The target is a blue (type 1) copper domain-containing protein from Pseudomonadota.

Target sequence: MSRQDSRKGRAPVLALLLALAPMASTAWAAEHEVQILKYTFTPGELTIKPGDTVTWLNVEKRVSHSVLFIATGEESERFFPGEQWSRTFDQAGRFDYRCGPHPEMKGAVIVAP

Starting antibody Fv, with the heavy chain (HC) and light chain (LC) each numbered sequentially: VH: QVQLQESGPGLVKPSETLSLTCTVSGFSIRNYVWHWVRQAPGKGLEWLGVIVPKLGTKYNTPFTSRLTISVDTSKNQFSLKLSSVTAADTAVYYCARGKQGAFDHWGQGTLVTVSS VL: EIVLTQSPDFQSVTPKEKVTITCRASQSVDDLLHWYQQKPDQSPKLLIKHASTLVSGIPSRFSGSGSGTDFTLTINSLEAEDAATYYCQQIDGLIATFGQGTKLEIK

Here is the predicted structure of the unmutated complex.
């Protein structure tokens, strides 16, 4: 008794092509650090790509700080020595900020296409 | 909900190394500051040291030669090793989260007895 | 090293009394002074942060005051459940110290 050649079901070629489509956007999101010491953001200006995350790290001895975005008025909570605050930037543009309690402390995040 | 849980051997022989692990749930360990504190029976709280995942450690002065605090961000854990222990190191050991300079979450504590 | 000295070491108190505990720092700690309650066989519990900020969920009979070197924890109208040991704690450059503790007992 011979066995039949089995041509079982057709897999939709479109389903296989759709399964491959998500591979096109595999760029790594990077993390960047801004340190805060002696009432200064370092670097003062930081250029990143869309999808990157910026972490502000407080390296002061006693003083707490915040990040206040000037255009929107959005402000982080206060973070104390050894603490950090992070934000992911999805859109290109210039994001000027300051410390809330210390208005002379200024910085910017530039999100380049 | 934030929870901290100490784990490790409850009995350690003199001259050996005391080793404890704090498992953190509810937060990423990367985002905060982490402390070890101990309390000998009938005594007050004694701060041992701190780890900031991105900055490193600081230790209470009497412990600088014997104490190592480390962090494993992939397991969301931080650990304590205290070498060359004696009976004076018998205590309840607590891990704690540092936030805004205070310790706002504590583990339940684990008793470690140093005995032959 | 910043040393914190509490007073008194021990106090026997009657319910509904006002209780005052002090903490003196050997040098200024600004307002970075925190208070904890520890009941027997329990972990410490944060009551007050930054000298005077009451932590969410802590009864309003607890209050804190002071800055620099002299700090006070006050319990207005003490309750029996407040029998515990109380600690102050400071932090400076990520180095922390505790006061020696104040034990309150209820008569």
């Amino acid at each position: 008794m011979s066995r039949q050649d089995s041509r079982k079901g057709r897999a939709p070629v479109l389903a296989l092509l759709l399964a491959l489509a998500p591979m096109a956007s595999t760029a790594w999101a990077a993390e960047h650090e801004v340190q805060i010491l002696k009432y200064t953001f370092t670097p003062g200006e930081l250029t990143i790509k869309p999808g990157d995350t910026v972490t502000w790290l407080n390296v002061e001895k006693r003083v707490s700080h915040s990040v206040l975005f000037i255009a929107t008025g959005e402000e982080s909570e206060r973070f104390f020595p050894g603490e950090q605050w992070s934000r992911t930037f999805d859109q290109a543009g210039r994001f000027d900020y300051r410390c809330g309690p210390h208005p002379e402390m200024k910085g910017a995040v530039i999100v380049a296409p | 909900q934030v929870q901290l849980q100490e784990s490790g051997p409850g009995l350690v022989k003199p001259s050996e190394t005391l080793s404890l692990t704090c498992t953190v749930s509810g937060f990423s360990i990367r985002n905060y500051v982490w402390h070890w504190v101990r309390q000998a029976p009938g005594k007050g709280l004694e701060w041992l040291g701190v780890i900031v995942p991105k900055l490193g450690t600081k230790y209470n002065t009497p412990f600088t030669s014997r104490l190592t605090i480390s962090v494993d961000t992939s397991k969301n854990q931080f650990s304590l090793k205290l070498s060359s222990v004696t009976a004076a190191d018998t205590a309840v050991y607590y891990c704690a989260r540092g936030k805004q300079g205070a310790f706002d979450h504590w583990g339940q504590g684990t008793l470690v007895t140093v005995s032959s | 090293e910043i040393v914190l000295t509490q007073s008194p070491d021990f106090q026997s108190v009657t319910p509904k009394e006002k209780v005052t505990i002090t903490c003196r720092a050997s040098q200024s700690v600004d307002d970075l002074l925190h208070w904890y309650q520890q009941k027997p066989d329990q972990s410490p519990k944060l009551l007050i942060k930054h000298a005077s900020t009451l932590v969410s969920g802590i009864p309003s009979r607890f209050s804190g005051s002071g800055s620099g070197t002299d700090f006070t924890l006050t319990i207005n109208s003490l309750e029996a459940e407040d029998a515990a040991t109380y600690y102050c704690q400071q932090i400076d450059g990520l180095i922390a110290t505790f006061g020696q503790g104040t034990k309150l007992e209820i008569k």

All structures and binding outcomes described here come from computation, and none has been measured.

## Round 1

When it comes to HC Val52Ile, LC Asp30Glu and LC Asp92Phe, predicted binding gets far worse than for the starting design, which serves as the parent. In the parent, LC Asp92 forms salt bridges with target Lys61 and Arg62, LC Asp30 also pairs with that arginine, and HC Val52 rests against target Gly82. The variant cannot be placed reliably. Losing a carboxylate beside two basic residues is a plausible cause, although the replacements cannot be separated.

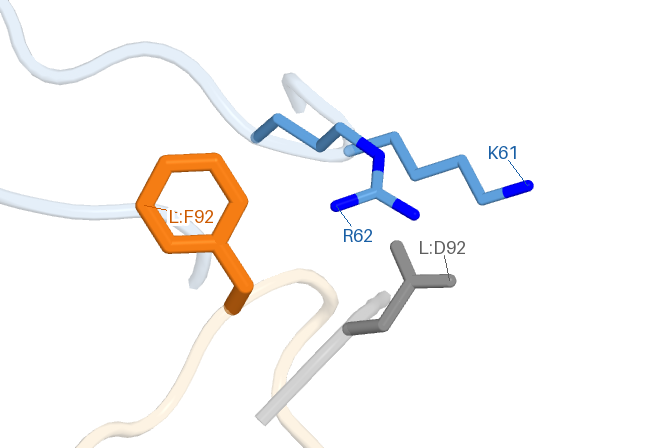
LC Asp92Phe beside target Lys61 and Arg62, with the old side chain in gray, the new one in orange and target residues in blue. These views use one predicted model apiece and draw its polar contacts as dashes; the discussion ignores those that don't recur across predictions.

## Round 2

Carrying HC Val33Phe, HC Gln100Arg and LC Leu94Tyr, the binder is expected to attach much less firmly. The parent's HC Val33 and LC Leu94 both lie against target Gly82, while HC Gln100 contacts target Phe80 and makes a backbone hydrogen bond to target Glu83. No dependable pose emerges. Glycine lets a partner approach closely, so aromatic rings here may crowd the interface.

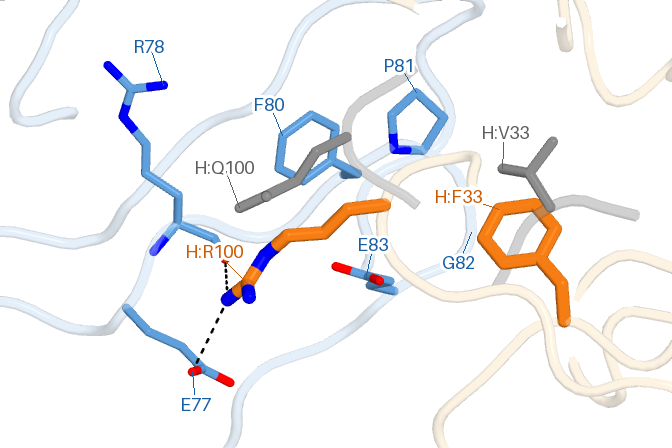
HC Gln100Arg and HC Val33Phe with target Glu77, Arg78 and Phe80 to Glu83.

## Round 3

The modelled effect of HC Lys54His on binding is detrimental. The lysine grazes target Glu33, Thr55, Leu57 and Gln84, whereas histidine reaches only the last two. HC Arg30 gains a backbone hydrogen bond to target Gln84, apparently without compensating. A shorter, mostly neutral side chain may be less suited to the nearby glutamate, though such light contacts offer little evidence.

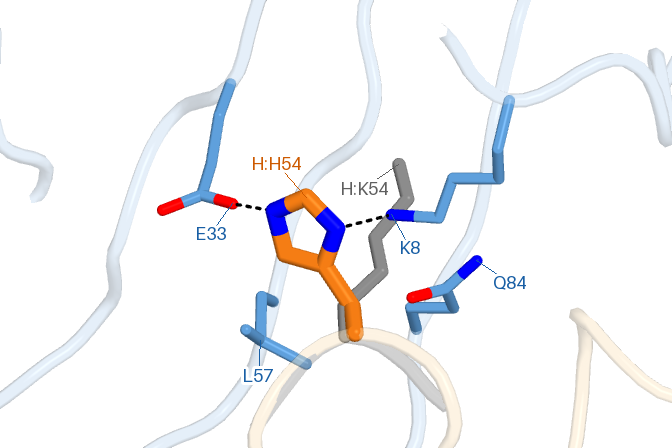
HC Lys54His near target Glu33, Leu57 and Gln84, with the parent laid onto the new pose.

## Round 4

With LC Asp92Glu and LC Leu94Phe, predicted affinity worsens. The glutamate keeps the salt bridge to target Arg62 but not to Lys61, and the phenylalanine covers target Pro81 as well as Gly82. HC Lys54 and HC Gln100 gain hydrogen bonds, but LC Asp30 and LC Leu32 lose their hold on target Arg62, and HC Leu55 leaves target Leu57. The larger side chains may shift the binder at a net cost.

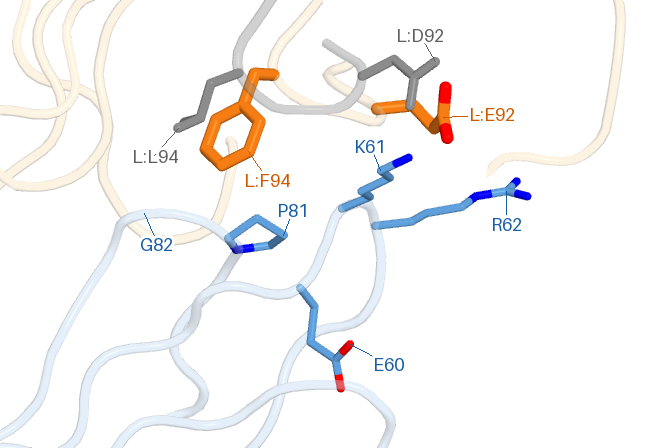
LC Leu94Phe and LC Asp92Glu with target Lys61, Arg62, Pro81 and Gly82.

## Round 5

As for HC Val52Asn, HC Gln100Val and LC Ser28Tyr, computed binding gets far worse. The parent residues respectively meet target Gly82, lie against target Phe80 and form a backbone hydrogen bond to target Arg62. The variant's pose is too uncertain to interpret. A short, branched valine might fit poorly in place of HC Gln100, but any of the replacements could be responsible.

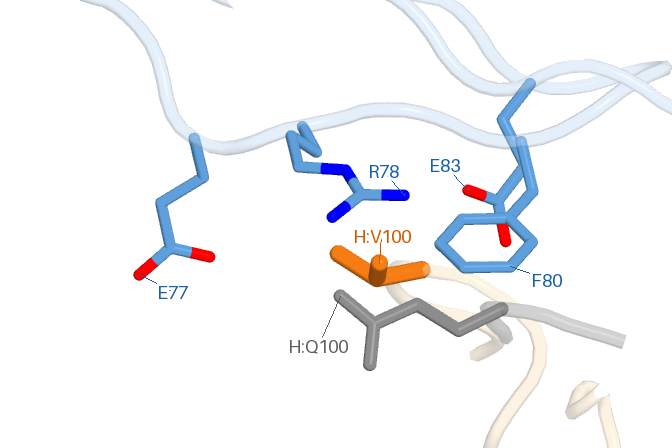
HC Gln100Val with target Glu77, Arg78, Phe80 and Glu83.

## Round 6

Bearing HC Val52Asn and HC Lys54Arg, the binder is predicted to attach less firmly. The asparagine exchanges nonpolar contact with target Gly82 for hydrogen bonds to its backbone and to target Gln84. The arginine engages more closely than lysine, forming a salt bridge with target Glu31 and a hydrogen bond with target Thr55. Further backbone hydrogen bonds appear, but HC Val33, LC Leu32 and LC Asp92 lose contacts with target Gly82, Arg62 and Lys61, respectively. The polar gains may not repay these losses and the cost of shedding water.

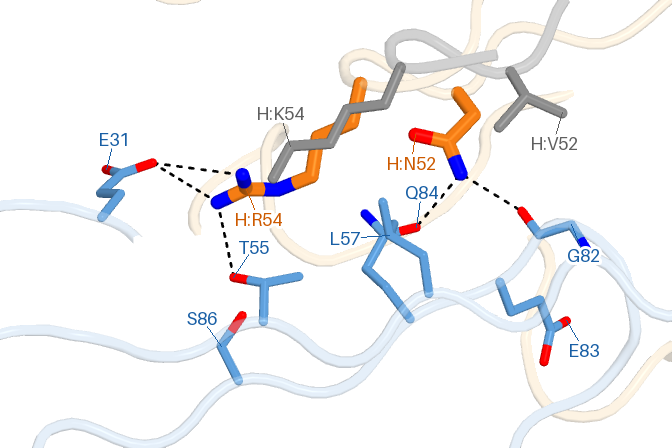
HC Lys54Arg and HC Val52Asn with target Glu31, Thr55, Leu57, Gly82 and Gln84.

## Round 7

The predicted effect of HC Arg30Ala, HC Val33Lys and HC Leu55Lys is severely detrimental. Alanine cannot keep the parent's salt bridge to target Glu31, and the lysines introduce charge where hydrophobic side chains meet target Gly82 and Leu57. Either change could be costly, but no trustworthy pose is available to distinguish them.

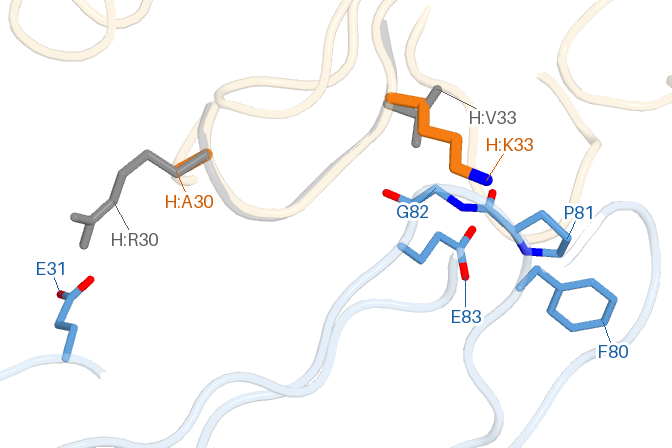
HC Val33Lys and HC Arg30Ala near target Glu31 and Phe80 to Glu83, with the variant laid onto the parent's pose.

## Round 8

With HC Ile29Val and LC Leu32Arg, modelled affinity improves, and the variant becomes the parent. Neither side chain at HC position 29 steadily touches the target. LC Leu32 lies against target Arg62 and Phe80, whereas the arginine keeps only the former contact, bringing like charges together. HC Lys54 gains a hydrogen bond to target Gln84, while LC Ser28 and LC Asp30 lose their bonds to target Arg62 and LC Asp92 loses its bridge to target Lys61. These contacts do not explain the improvement.

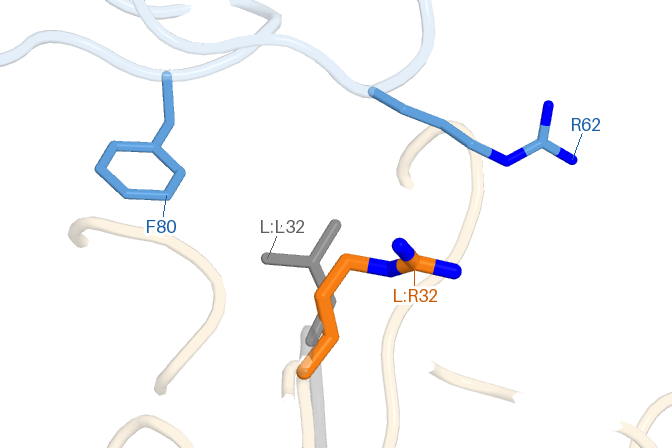
LC Leu32Arg beside target Arg62 and Phe80.

## Round 9

When it comes to HC Asn31Leu, HC Leu55Ser and HC Lys99Asn, predicted binding gets much worse. In the parent, these positions supply a hydrogen bond to target Gln84, hydrophobic contact with target Leu57 and a salt bridge to target Glu77. Each replacement removes the matching side-chain chemistry, which probably contributes, although the variant has no reliable pose.

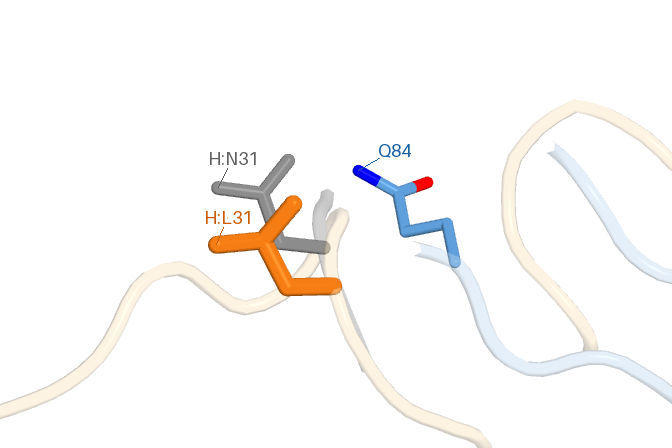
HC Asn31Leu beside target Gln84, with the variant laid onto the parent's pose.

## Round 10

Carrying HC Gly98Glu and LC Arg32Leu, the binder is expected to attach far less firmly. The restored leucine trades contact with target Arg62 for target Phe80. HC Gly98 only brushes target Glu83, but glutamate puts a negative charge beside it. Repulsion is the likely cause, outweighing gains such as a hydrogen bond from HC Gln100 to the backbone of target Arg78.

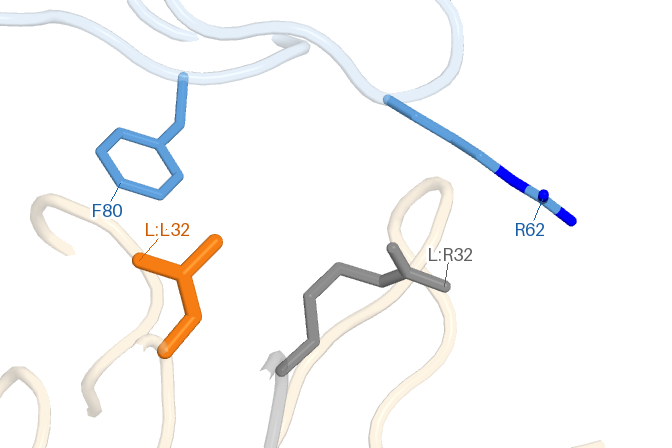
LC Arg32Leu beside target Arg62 and Phe80.

## Round 11

The computed effect of HC Gly101Arg with LC Arg32Leu is roughly neutral, so the parent stays. Where the glycine skims target Glu83, the arginine hydrogen-bonds to the backbone of target Arg62 and lies against target Phe80. The leucine again meets that ring, but LC His50 loses contact with it. The gains and losses may simply offset one another.

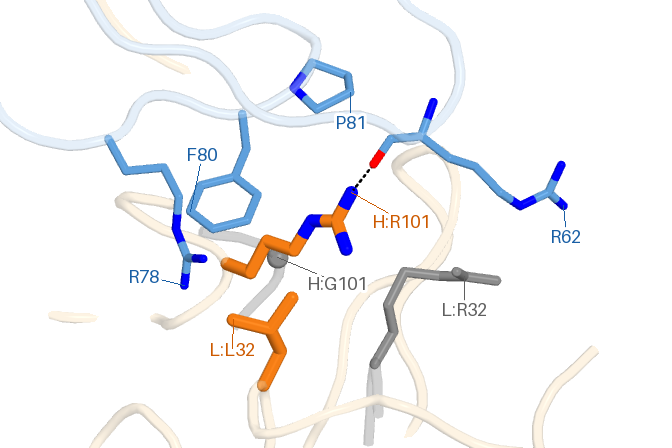
HC Gly101Arg and LC Arg32Leu with target Arg62, Arg78, Phe80 and Pro81.

## Round 12

With LC Val29Ile, LC Arg32Leu and LC Gly93Asp, predicted affinity improves, and all three pass into the new parent. Whereas LC Gly93 hardly reaches target Lys61, the aspartate rests against it and forms a hydrogen bond between their backbones. The isoleucine and leucine lightly touch target Arg62, and LC Ser28 regains its backbone hydrogen bond to that residue. Removing a positive charge and adding a negative one plausibly suits this basic loop, but no single replacement can be credited.

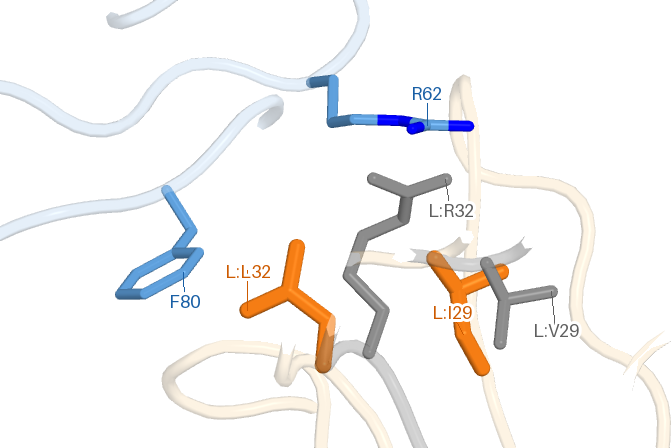
LC Arg32Leu and LC Val29Ile near target Arg62 and Phe80.

## Round 13

As for HC Gly98Ser, modelled binding gets better, and the replacement is carried forward. Serine, like glycine, only grazes target Glu83, while elsewhere LC Asp92 settles against target Arg62. The local contacts do not account for the gain. Serine may restrain the loop without the repulsion suspected for glutamate.

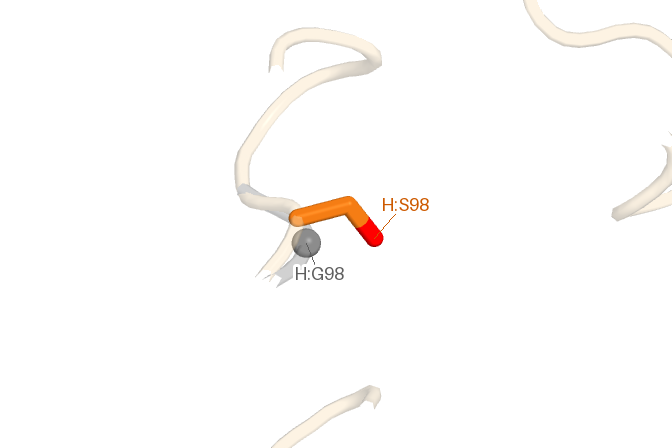
HC Gly98Ser, with no target residue close enough to be drawn.

## Round 14

Carrying HC Val52Ala, the binder is predicted to attach less firmly. Valine sits snugly against target Gly82, which alanine scarcely reaches. HC Leu55 shifts its contact from target Leu57 to that glycine, and HC Lys54 takes up the vacated contact. This suggests that the smaller side chain leaves a gap its neighbours fill imperfectly.

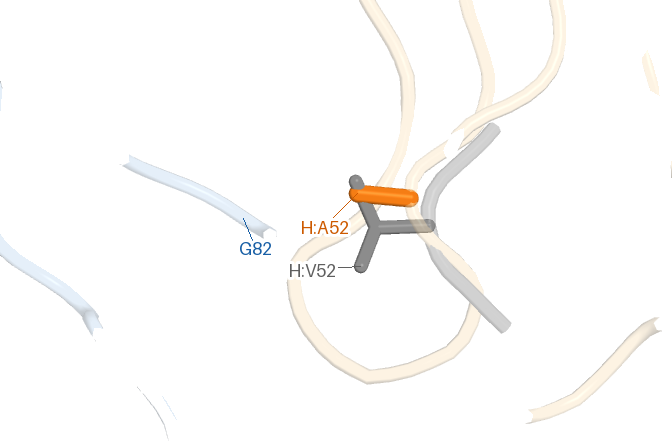
HC Val52Ala beside target Gly82.

## Round 15

The predicted effect of LC Asp92Lys is strongly detrimental. Both side chains lie against target Arg62, but the aspartate's salt bridge gives way to adjacent positive charges. With no other contact changing, this is good evidence that the negative charge matters here.

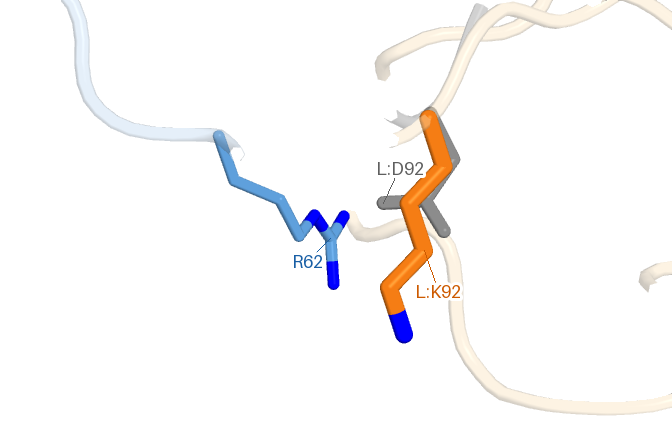
LC Asp92Lys beside target Arg62.

## Round 16

With LC Leu32Asn, computed affinity is about maintained, and the parent is kept. The parent's leucine rests on target Phe80, while asparagine makes only glancing contact. This hydrophobic contact seems dispensable, perhaps because HC Gln100 and LC His50 also cover the ring.

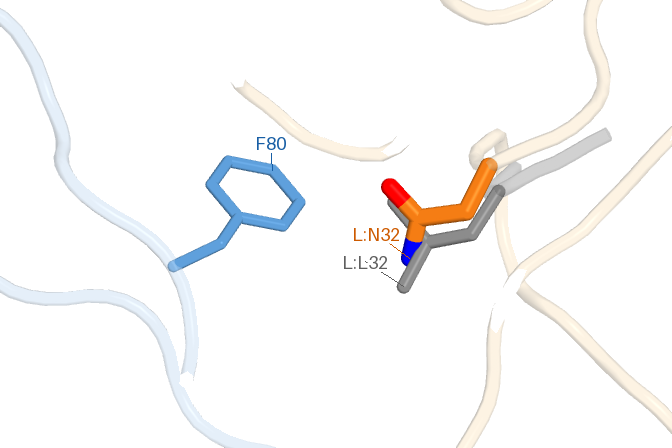
LC Leu32Asn beside target Phe80.

## Round 17

When it comes to HC Val52Thr and HC Gly101Phe, predicted binding gets far worse. Threonine loosens the contact with target Gly82, while phenylalanine presses on target Phe80 and Pro81 where glycine makes little contact. LC Leu32 loses its contact with target Phe80, and target Gln84 loses both its packing against HC Asn31 and its hydrogen bond from HC Lys54. The ring may displace its neighbours, though the polar threonine could share the blame.

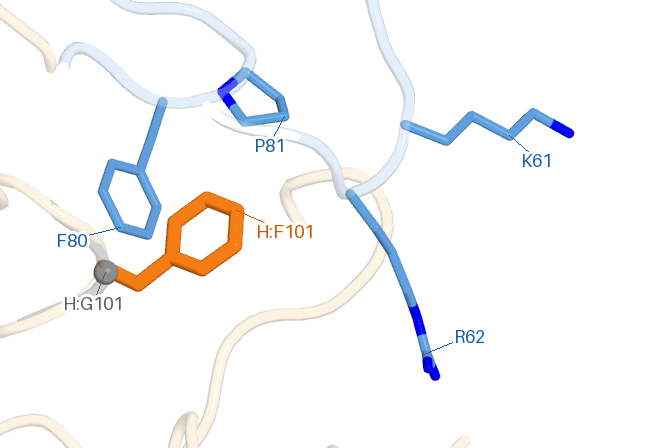
HC Gly101Phe with target Lys61, Arg62, Phe80 and Pro81.

## Round 18

Bearing LC Asp93Lys, the binder is expected to attach much less firmly. The aspartate's close contact and backbone hydrogen bond with target Lys61 disappear, and the lysine lies against target Arg62 instead. As at the neighbouring position, repulsion from the basic loop is the probable cause.

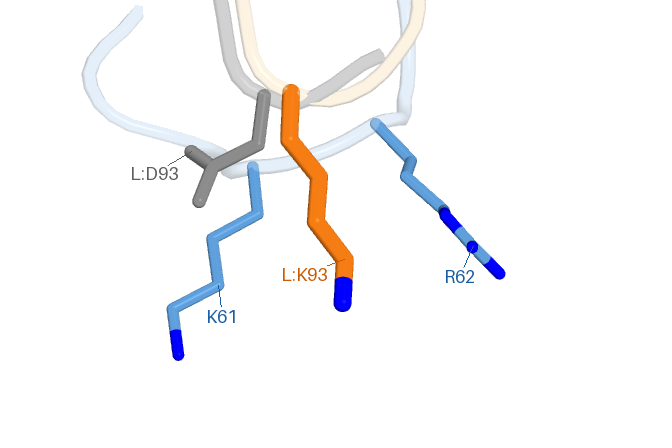
LC Asp93Lys beside target Lys61 and Arg62.

## The final design

The best design is that of round 13, which is predicted to bind far better than the start and has a confidently modelled interface. It carries HC Ile29Val, HC Gly98Ser, LC Val29Ile and LC Gly93Asp, with LC position 32 restored to leucine.

Final sequence: VH: QVQLQESGPGLVKPSETLSLTCTVSGFSVRNYVWHWVRQAPGKGLEWLGVIVPKLGTKYNTPFTSRLTISVDTSKNQFSLKLSSVTAADTAVYYCARSKQGAFDHWGQGTLVTVSS VL: EIVLTQSPDFQSVTPKEKVTITCRASQSIDDLLHWYQQKPDQSPKLLIKHASTLVSGIPSRFSGSGSGTDFTLTINSLEAEDAATYYCQQIDDLIATFGQGTKLEIK

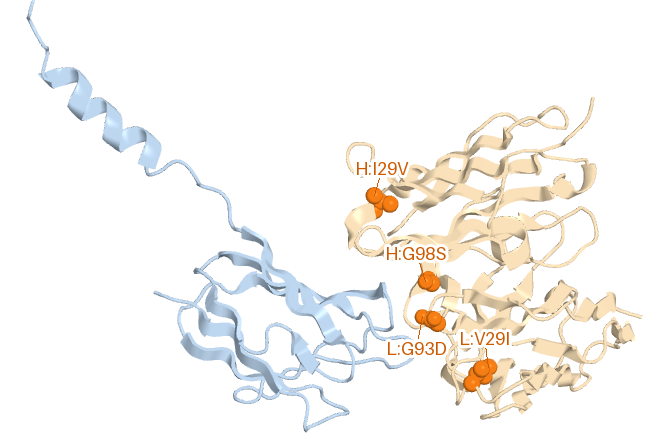
The final complex, with the target in pale blue, the binder in pale orange and side chains that differ from the start as orange spheres.

## What the predictions favor

Opposite target Lys61 and Arg62, the predictions favor the short acidic side chains of LC Asp92 and LC Asp93. Around target Gly82 they favor compact hydrophobic residues, HC Val33 and HC Val52, while HC Gln100, LC His50 and the more tolerant LC Leu32 cover target Phe80. The favored interface also pairs HC Arg30 and HC Lys99 with target Glu31 and Glu77, offers hydrogen bonds from HC Asn31 and HC Lys54 to target Gln84, and sets HC Leu55 against target Leu57. Many of these roles are inferred only from modelled contacts or combined replacements. At HC position 98, a small, neutral serine is preferred.

The predictions argue against lysine at LC positions 92 and 93, alanine at HC position 52 and histidine at HC position 54. Less certainly, they also disfavor an acid beside target Glu83 and bulky or polar replacements around target Gly82.